Reshaping a nanobody against a LuxR-related regulator

The target is a LuxR C-terminal-related transcriptional regulator from Sutterellaceae, possibly just one domain of it: MNLYSQLTEHQKKVVSLVAKGLTCSIIGERLGKSRRTIERHRGNVLRILRVDTPEELNNILAQISNGS

The binder is a nanobody that starts from this sequence: QVQLQESGGGLVQAGGSLRLSCAASGRTISDYNMGWFRQAPGKEREFVAAISGYSGRTKYVDSVKGRFTISRDNSKNTVYLEMNSLKPEDTAVYYCGARESFGYSRDDWSGVEYWGQGTQVTVSS

The two are predicted to dock like this:
């Protein structure tokens, strides 16, 4: 079981938008949340995934896609 | 705003041990890469050790590998540097530094956002 499977559906949505390069402000507009709320959600997801950089995030997401 | 305060420095004999603490206030450090740096008189501040904000991966300058250990306790908002087998060349003012983790190279410390005041470590021969 990979770390991605531990994410809620909301967290998966947030991480997909972060991986596309959207700012937390824009993600908040799409999801009806404040920027500060999205910043907190992003940090929680990155800690679960053990990801420090956008490159690492995209690598993890690519691995999940390839291992389906 | 993050405020950093180092403590735990002092005078120690060569071969001895010290543990430095870096207590943070203002914001949680859980989203920050944290590092230790040191500066001897007349020298430039040099990197010693770092710990990544999310993954917890560590990095050390070669001269301290196997002797120093960086760690963090997010529940206490504190970063530590355990220093063993101390040598006179470790004598310096030790500084704690912080920068936001995501969106930066994990090895890029040129943009440290917050510095502590420093704590003196003196290792006598």
């Amino acid at each position: 079981m990979n770390l991605y499977s531990q994410l809620t559906e909301h967290q998966k949505k947030v991480v997909s938008l972060v991986a596309k390069g959207l700012t937390c402000s824009i993600i908040g507009e799409r999801l009806g949340k404040s920027r500060r709320t999205i910043e907190r959600h992003r940090g929680n997801v990155l800690r679960i995934l053990r990801v420090d950089t956008p490159e690492e995030l995209n690598n993890i997401l690519a691995q999940i896609s390839n291992g389906s | 705003q993050v405020q950093l305060q180092e403590s735990g420095g002092g005078l120690v004999q060569a071969g001895g041990s010290l543990r430095l603490s870096c207590a943070a206030s203002g914001r949680t450090i859980s989203d920050y890469n944290m590092g230790w740096f040191r500066q001897a008189p007349g020298k430039e501040r040099e990197f010693v050790a770092a710990i990544s904000g999310y993954s917890g991966r560590t990095k050390y300058v070669d001269s301290v590998k196997g002797r120093f250990t960086i760690s963090r306790d997010n529940s206490k908002n504190t970063v530590y540097l355990e220093m063993n087998s101390l040598k006179p060349e470790d004598t310096a003012v030790y500084y704690c530094g912080a920068r936001e983790s995501f969106g930066y190279s994990r090895d890029d410390w040129s943009g440290v956002e917050y510095w502590g005041q420093g704590t003196q470590v003196t290792v006598s021969s």

The site on the target combines the helical residues Val18, Arg36, Glu39, Arg42, Gly43, Leu46, Arg47, Pro54, Glu56 and Leu57 with a loop from Arg50 to Thr53. The nanobody meets it with its three binding loops, CDR1, CDR2 and CDR3. Numbering is sequential along each chain and follows no antibody scheme.

Nothing here is measured: the structures are predicted, and every effect on binding is a computed judgement of the modelled interface. Each round makes one or more substitutions in the parent sequence, the best design so far, and only a variant that ranks higher replaces it.

1. What happens when the binder's CDR3 changes from phenylalanine 102 to leucine? The variant ranks lower. Phe102 rests against the target's Val18, Arg42, Leu46, Asp52, Thr53 and Pro54, whereas the leucine variant has no reliably predicted position on the target. Leucine is also hydrophobic, but it is probably too small to cover this patch.

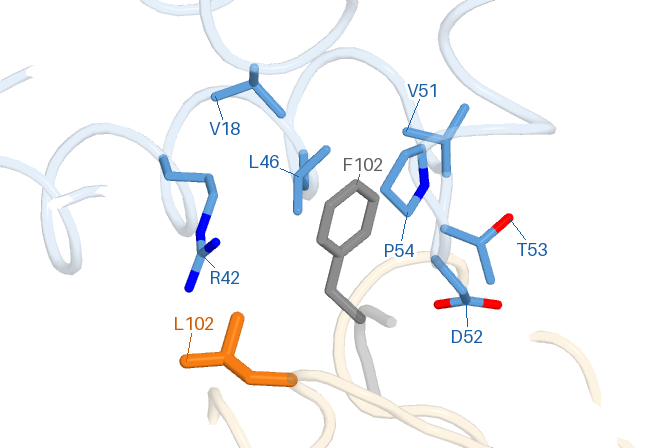
Phenylalanine 102 (gray) to leucine (orange), with target residues in blue, including Val18, Leu46 and Pro54. The close-ups each come from a single predicted structure, whose polar contacts are dashed; only those that persist from model to model count as bonds in the text.

2. And what of phenylalanine 102 to tryptophan? This ranks higher and becomes the parent sequence. Trp102 keeps all of the phenylalanine's partners and also reaches the target's Leu57, so the larger ring system plausibly fills the patch better. Elsewhere, the binder's Arg27 moves away from the like-charged target Arg36, and its Tyr54 loses contact with target Val51.

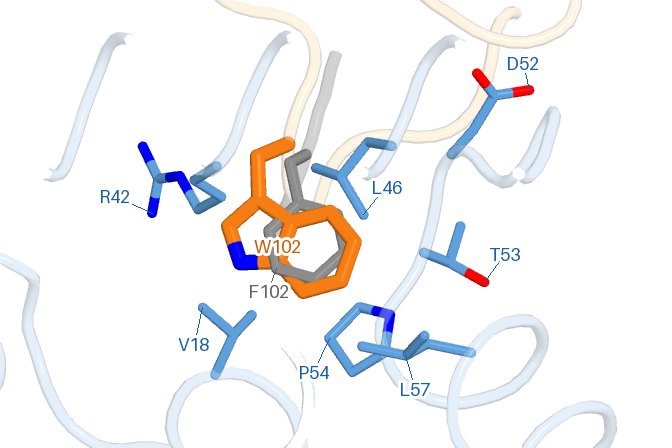
Phenylalanine 102 to tryptophan, with the target's Val18, Leu46, Pro54 and Leu57.

3. Does arginine 57 to lysine, in CDR2, make a difference? The ranking is about level, so arginine stays. Arg57 forms salt bridges with the target's Asp52 and Glu56. Lysine keeps only the Glu56 bridge, while the binder's Tyr54 gains packing against Asp52. Either positive side chain appears to suit this acidic spot.

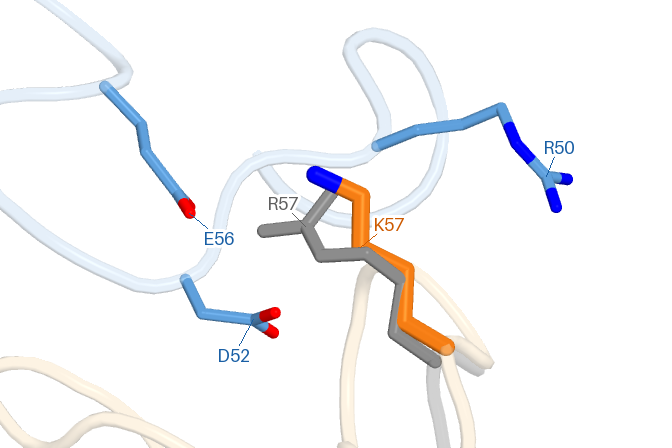
Arginine 57 to lysine, near the target's Arg50, Asp52 and Glu56.

4. How does serine 52 to leucine in CDR2 fare alongside tryptophan 102 to tyrosine? The pair ranks far lower, and its placement on the target is uncertain. Leucine cannot make the side-chain hydrogen bond that the binder's Ser52 gives to target Asp52, and tyrosine offers less ring surface than tryptophan. Either or both could be responsible.

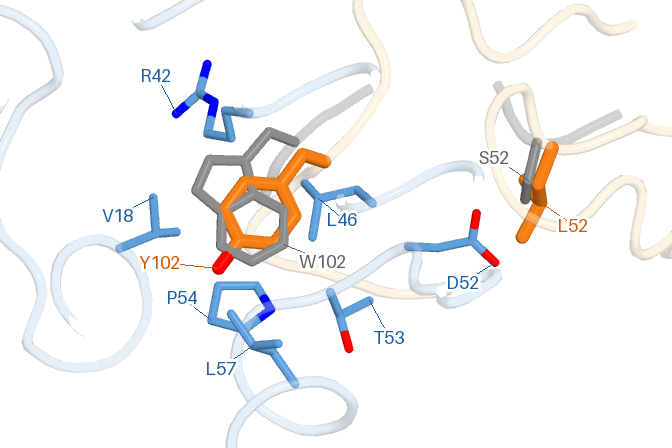
Tryptophan 102 to tyrosine and serine 52 to leucine, with the target's Leu46, Asp52, Pro54 and Leu57.

5. What follows from tyrosine 54 to arginine in CDR2, with glycine 103 to arginine and arginine 106 to glycine in CDR3? The design ranks far lower, with no dependable binding arrangement. In the parent sequence, Tyr54 lies against the target's Gly43, Leu46 and Arg47. Both Tyr54 and Gly103 hydrogen-bond through their backbones to target Asp52, which Arg106 only grazes. New positive charges may be unwelcome on this arginine-rich surface, but the three effects cannot be separated.

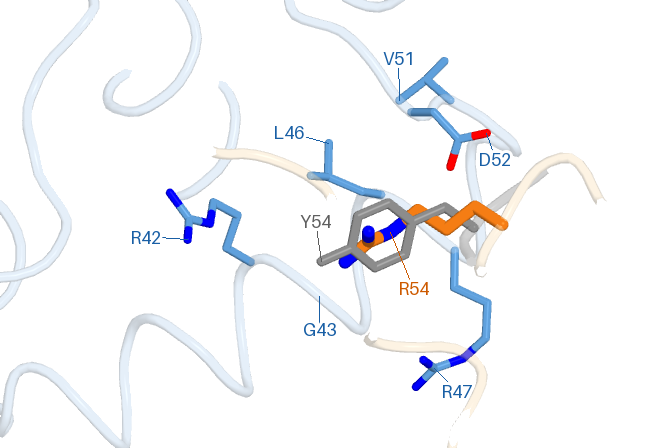
Tyrosine 54 to arginine, with the target's Arg42, Gly43, Leu46 and Arg47.

6. What does serine 52 to asparagine do on its own? It ranks far lower. The binder's Ser52 hydrogen-bonds to target Asp52, and with asparagine the complex is no longer predicted with confidence. Asparagine can also donate hydrogen bonds, so the position probably needs serine's size and geometry as well as its polarity.

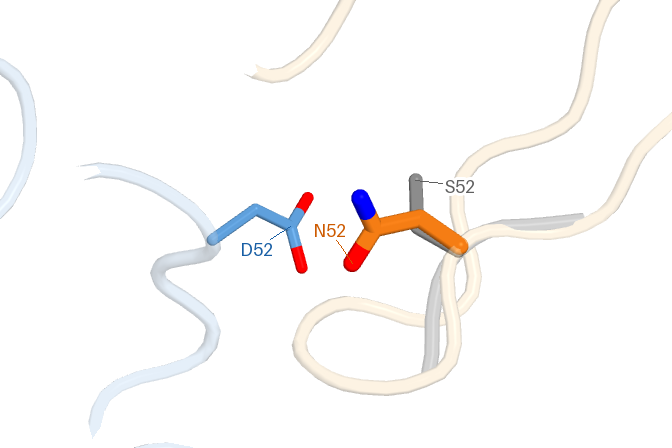
Serine 52 to asparagine beside the target's Asp52, with the variant laid onto the earlier design's pose.

7. How about serine 101 to phenylalanine, in CDR3? This variant also ranks far lower and finds no convincing fit. Ser101 only brushes target Asp52, so a lost contact explains little. More likely, a bulky ring crowds the interface or disturbs the loop that presents Trp102.

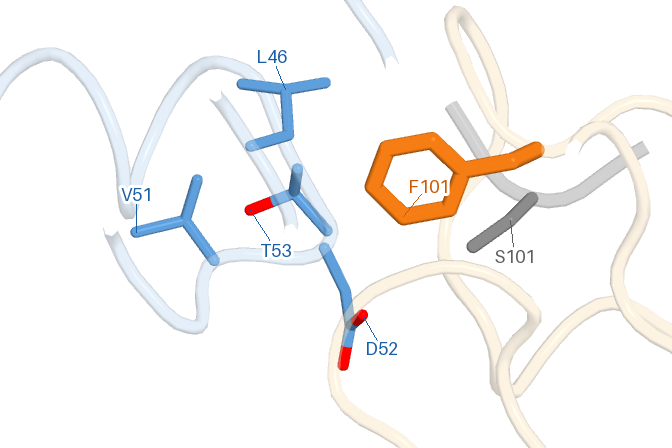
Serine 101 to phenylalanine, with the target's Leu46, Val51, Asp52 and Thr53.

8. Where does tyrosine 54 to aspartate leave the design? It ranks far lower, with no trustworthy pose. A negative charge might seem a match for target Arg47, but the binder's Tyr54 also covers the target's Gly43 and Leu46. A short, charged side chain presumably cannot replace that broad contact.

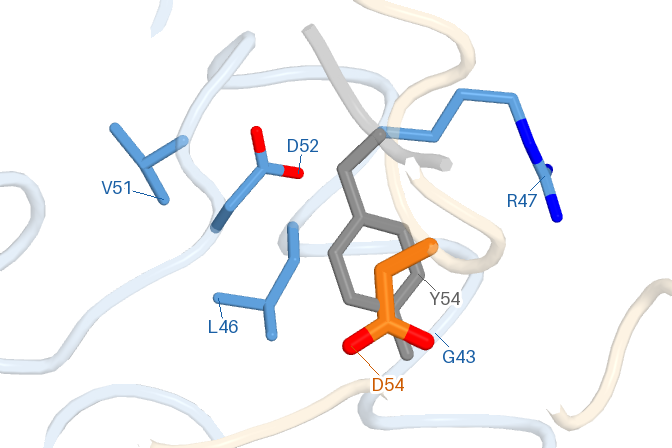
Tyrosine 54 to aspartate, with the target's Gly43, Leu46 and Arg47.

9. What comes of serine 101 to glycine, glycine 103 to serine and serine 105 to asparagine, all in CDR3? The trio ranks higher and is carried forward. Gly101 still just grazes target Asp52, Ser103 preserves the backbone hydrogen bond to it, and Asn105 lightly touches target Thr53 where serine had no steady partner. The clearer gains are elsewhere: the binder's Tyr54 packs against Asp52, its Arg106 forms a salt bridge with Asp52, and its Tyr104 settles on target Pro54. The loop may sit better as a whole, though no single substitution can take the credit.

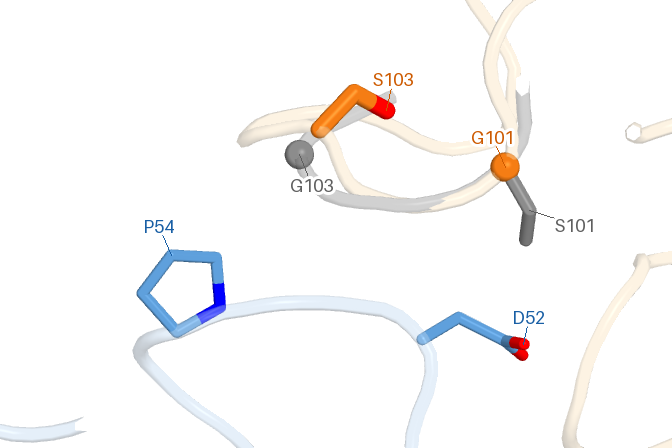
Glycine 103 to serine and serine 101 to glycine, with the target's Asp52 and Pro54.

10. What is the effect of tyrosine 54 to glutamine? The variant ranks far lower and cannot be placed reliably. In the parent sequence, Tyr54 now packs against the target's Gly43, Leu46, Arg47 and Asp52. Neutral glutamine fares poorly just as aspartate does, which points to the missing ring more than to charge.

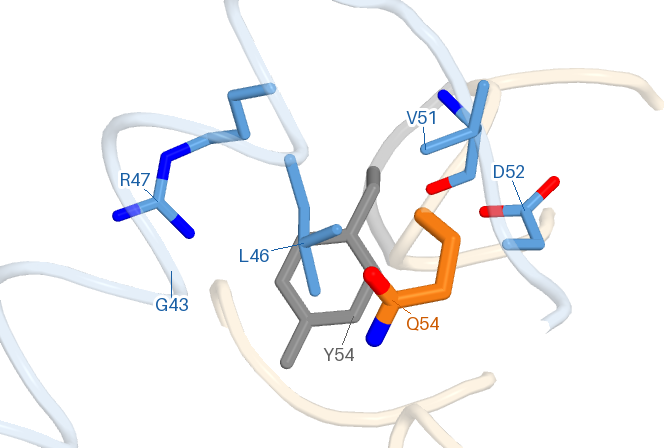
Tyrosine 54 to glutamine near the target's Gly43, Leu46, Arg47 and Asp52, with the variant laid onto the earlier design's pose.

11. How does the design respond to serine 55 to leucine in CDR2, tryptophan 102 to tyrosine and tyrosine 104 to glutamine? It ranks far lower. Leu55 packs along the target's Arg50, Val51 and Asp52 but lacks serine's hydrogen bonds to Asp52. Tyr102 falls short of target Leu57, and Gln104 only skims target Pro54. The binder's Tyr54 and Ser103 also lose their backbone hydrogen bonds to Asp52. New contacts from its Arg57 to target Arg50 and its Arg106 to target Thr53 evidently do not compensate. The weakened network around Asp52 is a likely cause, though no substitution is isolated.

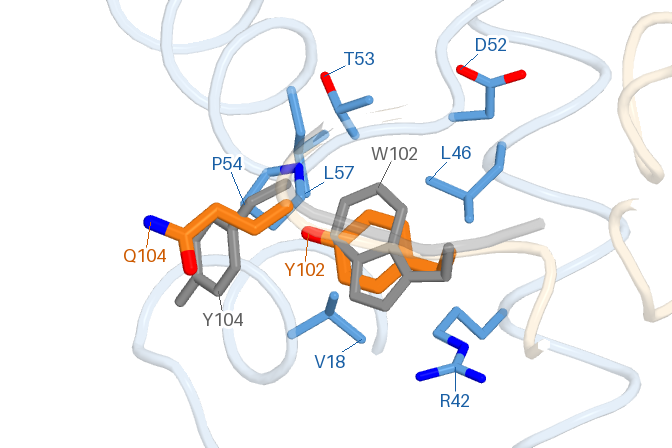
Tryptophan 102 to tyrosine and tyrosine 104 to glutamine, with the target's Val18, Leu46, Pro54 and Leu57.

12. What about serine 30 to asparagine in CDR1, paired with tyrosine 104 to glutamine? This ranks higher, and both substitutions enter the parent sequence. Asn30 keeps the backbone hydrogen bond to target Arg47, and Gln104 packs on target Pro54 as tyrosine does. These unchanged contacts do not explain the gain. The result does suggest that Gln104 alone is not the trouble in round 11.

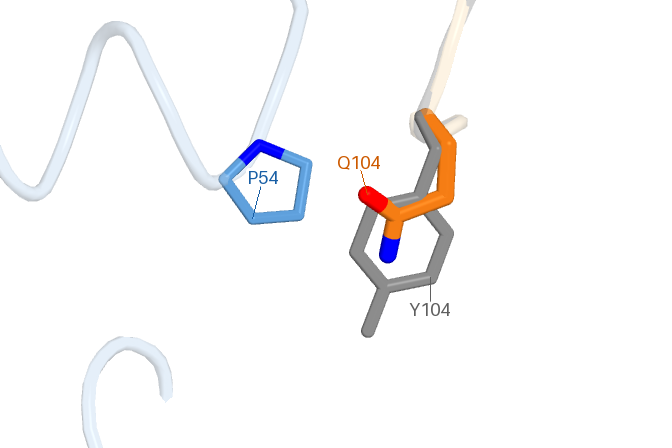
Tyrosine 104 to glutamine, beside the target's Pro54.

13. How do asparagine 30 to aspartate and aspartate 31 to isoleucine work together in CDR1? They rank lower. Asp30 keeps the backbone hydrogen bond to target Arg47 and adds packing and a salt bridge. Ile31, however, gives up Asp31's salt bridge to that arginine and finds no steady partner. The negative charge seems better placed at position 31, although either substitution could contribute.

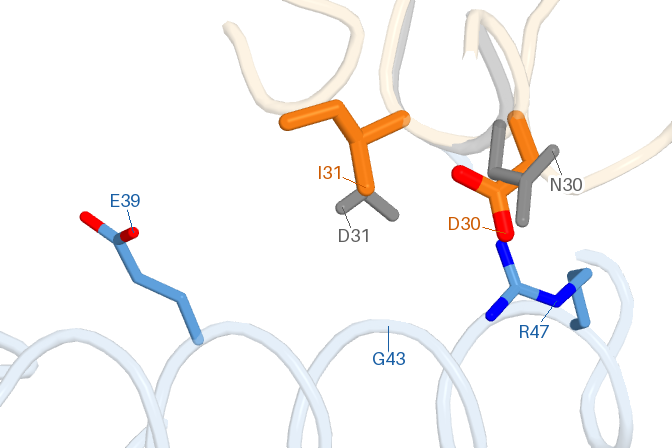
Asparagine 30 to aspartate and aspartate 31 to isoleucine, with the target's Glu39, Gly43 and Arg47.

14. What results from tyrosine 54 to glutamate, tryptophan 102 to glutamine and serine 103 to glutamine? The combination ranks far lower, and its docking is uncertain. In the parent sequence, Ser103 touches the target only lightly, while Tyr54 and Trp102 make broad contacts that both include target Leu46. Swapping both rings for flexible polar chains is the probable cost, consistent with rounds 1, 8 and 10.

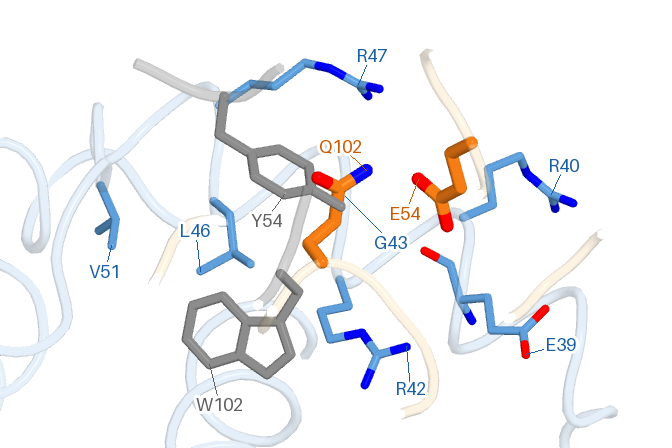
Tryptophan 102 to glutamine and tyrosine 54 to glutamate, with the target's Arg42, Gly43, Leu46 and Arg47.

15. Do glutamate 100 to aspartate and glutamate 113 to aspartate, both in CDR3, shift the ranking? It stays about the same, and the glutamates remain. Glu100 only grazes target Arg42, while Glu113 and both aspartates have no steady target contact. Shortening these side chains while keeping their charge apparently disturbs little.

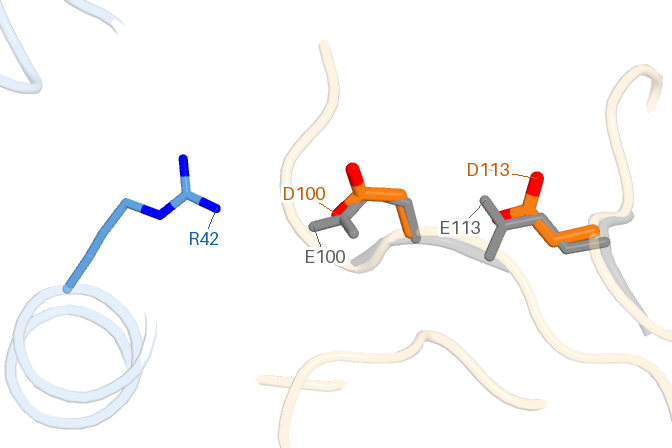
Glutamate 100 to aspartate and glutamate 113 to aspartate, with the target's Arg42.

16. And asparagine 33 to serine, in CDR1? The variant ranks roughly level with the parent sequence, which is retained. Neither side chain makes steady contact with the target, so this modest polar swap probably goes unnoticed at the interface.

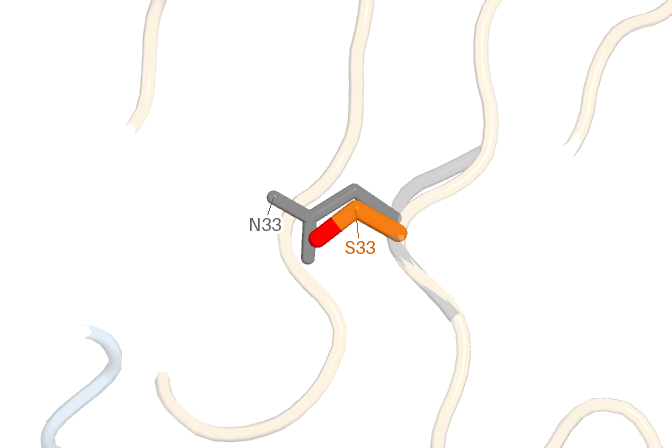
Asparagine 33 to serine, with no target residue close enough to be drawn.

17. Where do serine 55 to glycine and glutamine 104 to isoleucine land? They rank far lower, leaving no credible pose. The binder's Ser55 packs on target Arg50 and hydrogen-bonds to target Asp52 through both backbone and side chain, while Gln104 rests on target Pro54. Glycine removes the hydroxyl and may loosen CDR2. That would echo round 11, but isoleucine may share the blame.

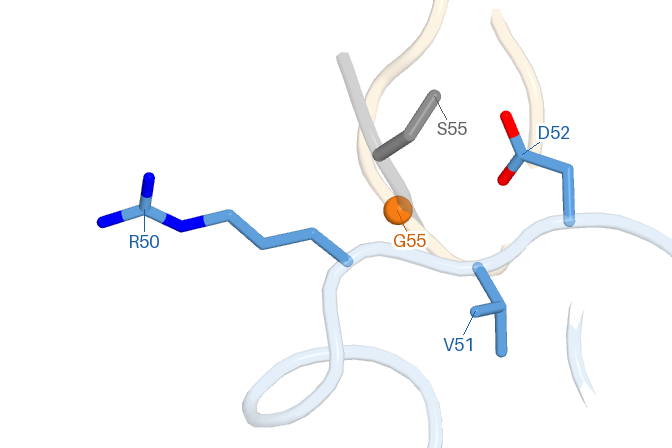
Serine 55 to glycine, with the target's Arg50, Val51 and Asp52.

18. How does aspartate 31 to tryptophan compare? It ranks lower. Trp31 packs against the target's Arg40 and Gly43, but the salt bridge to target Arg47 is gone. Taken with round 13, this suggests that the charge pair is worth more here than added hydrophobic surface.

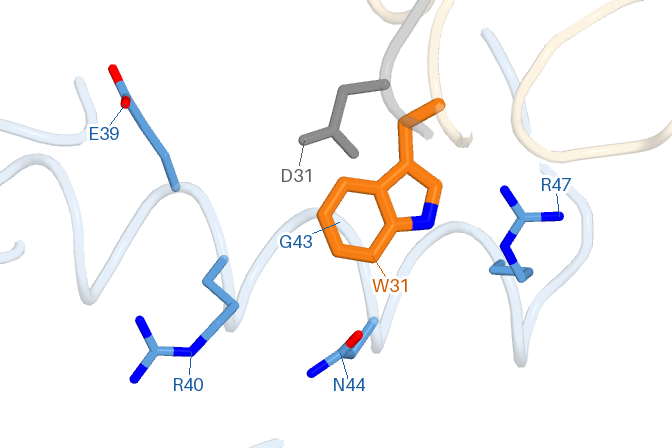
Aspartate 31 to tryptophan, with the target's Arg40, Gly43 and Arg47.

19. What does glycine 53 to isoleucine do in CDR2? The design ranks far lower. Both residues make only slight contact with the target's Arg47 and Asp52, yet two salt bridges disappear: binder Asp31 to Arg47, and binder Arg106 to Asp52. The branched side chain may distort the loop or shift the binder enough to break them.

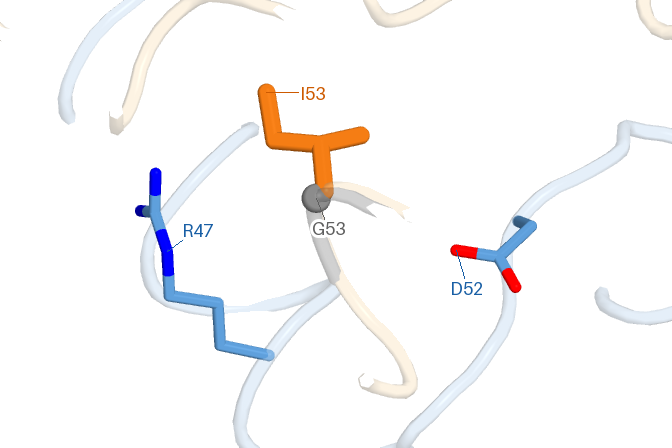
Glycine 53 to isoleucine, with the target's Arg47 and Asp52.

The best design comes from round 12. It carries Asn30, Gly101, Trp102, Ser103, Gln104 and Asn105, ranks far higher than the starting design, and has a confidently predicted interface. Its sequence is: QVQLQESGGGLVQAGGSLRLSCAASGRTINDYNMGWFRQAPGKEREFVAAISGYSGRTKYVDSVKGRFTISRDNSKNTVYLEMNSLKPEDTAVYYCGAREGWSQNRDDWSGVEYWGQGTQVTVSS

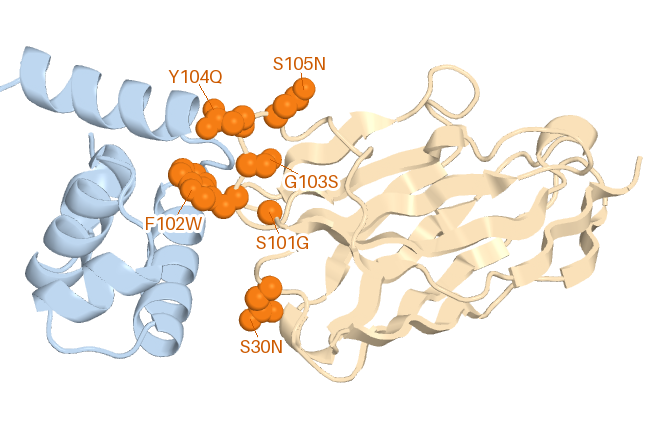
The whole final complex, with the target pale blue, the binder pale orange and the side chains that differ from the start as orange spheres.

So what does this target want from a binder? The predictions favor two aromatic anchors. At binder position 102, tryptophan ranks above phenylalanine, and phenylalanine above leucine, on the patch around the target's Val18, Leu46, Pro54 and Leu57. At binder position 54, tyrosine covers the target's Gly43, Leu46 and Arg47, and every polar or charged replacement tried ranks far lower.

Around these anchors, the predictions favor precise polar contacts. Target Asp52 is the hub, taking hydrogen bonds from the binder's Ser52, Ser55 and Tyr54 backbone. The binder's Arg57 and Arg106 pair with Asp52 and Glu56 on the target, and lysine serves about as well at 57. Target Arg47 is best met by aspartate at binder position 31. The modelled interface tolerates conservative swaps at the binder's peripheral positions 33, 100 and 113. The changes to avoid are bulk at binder positions 52, 53 and 101, loss of either aromatic anchor, and trading the bonds to the target's Asp52 or Arg47 for extra packing.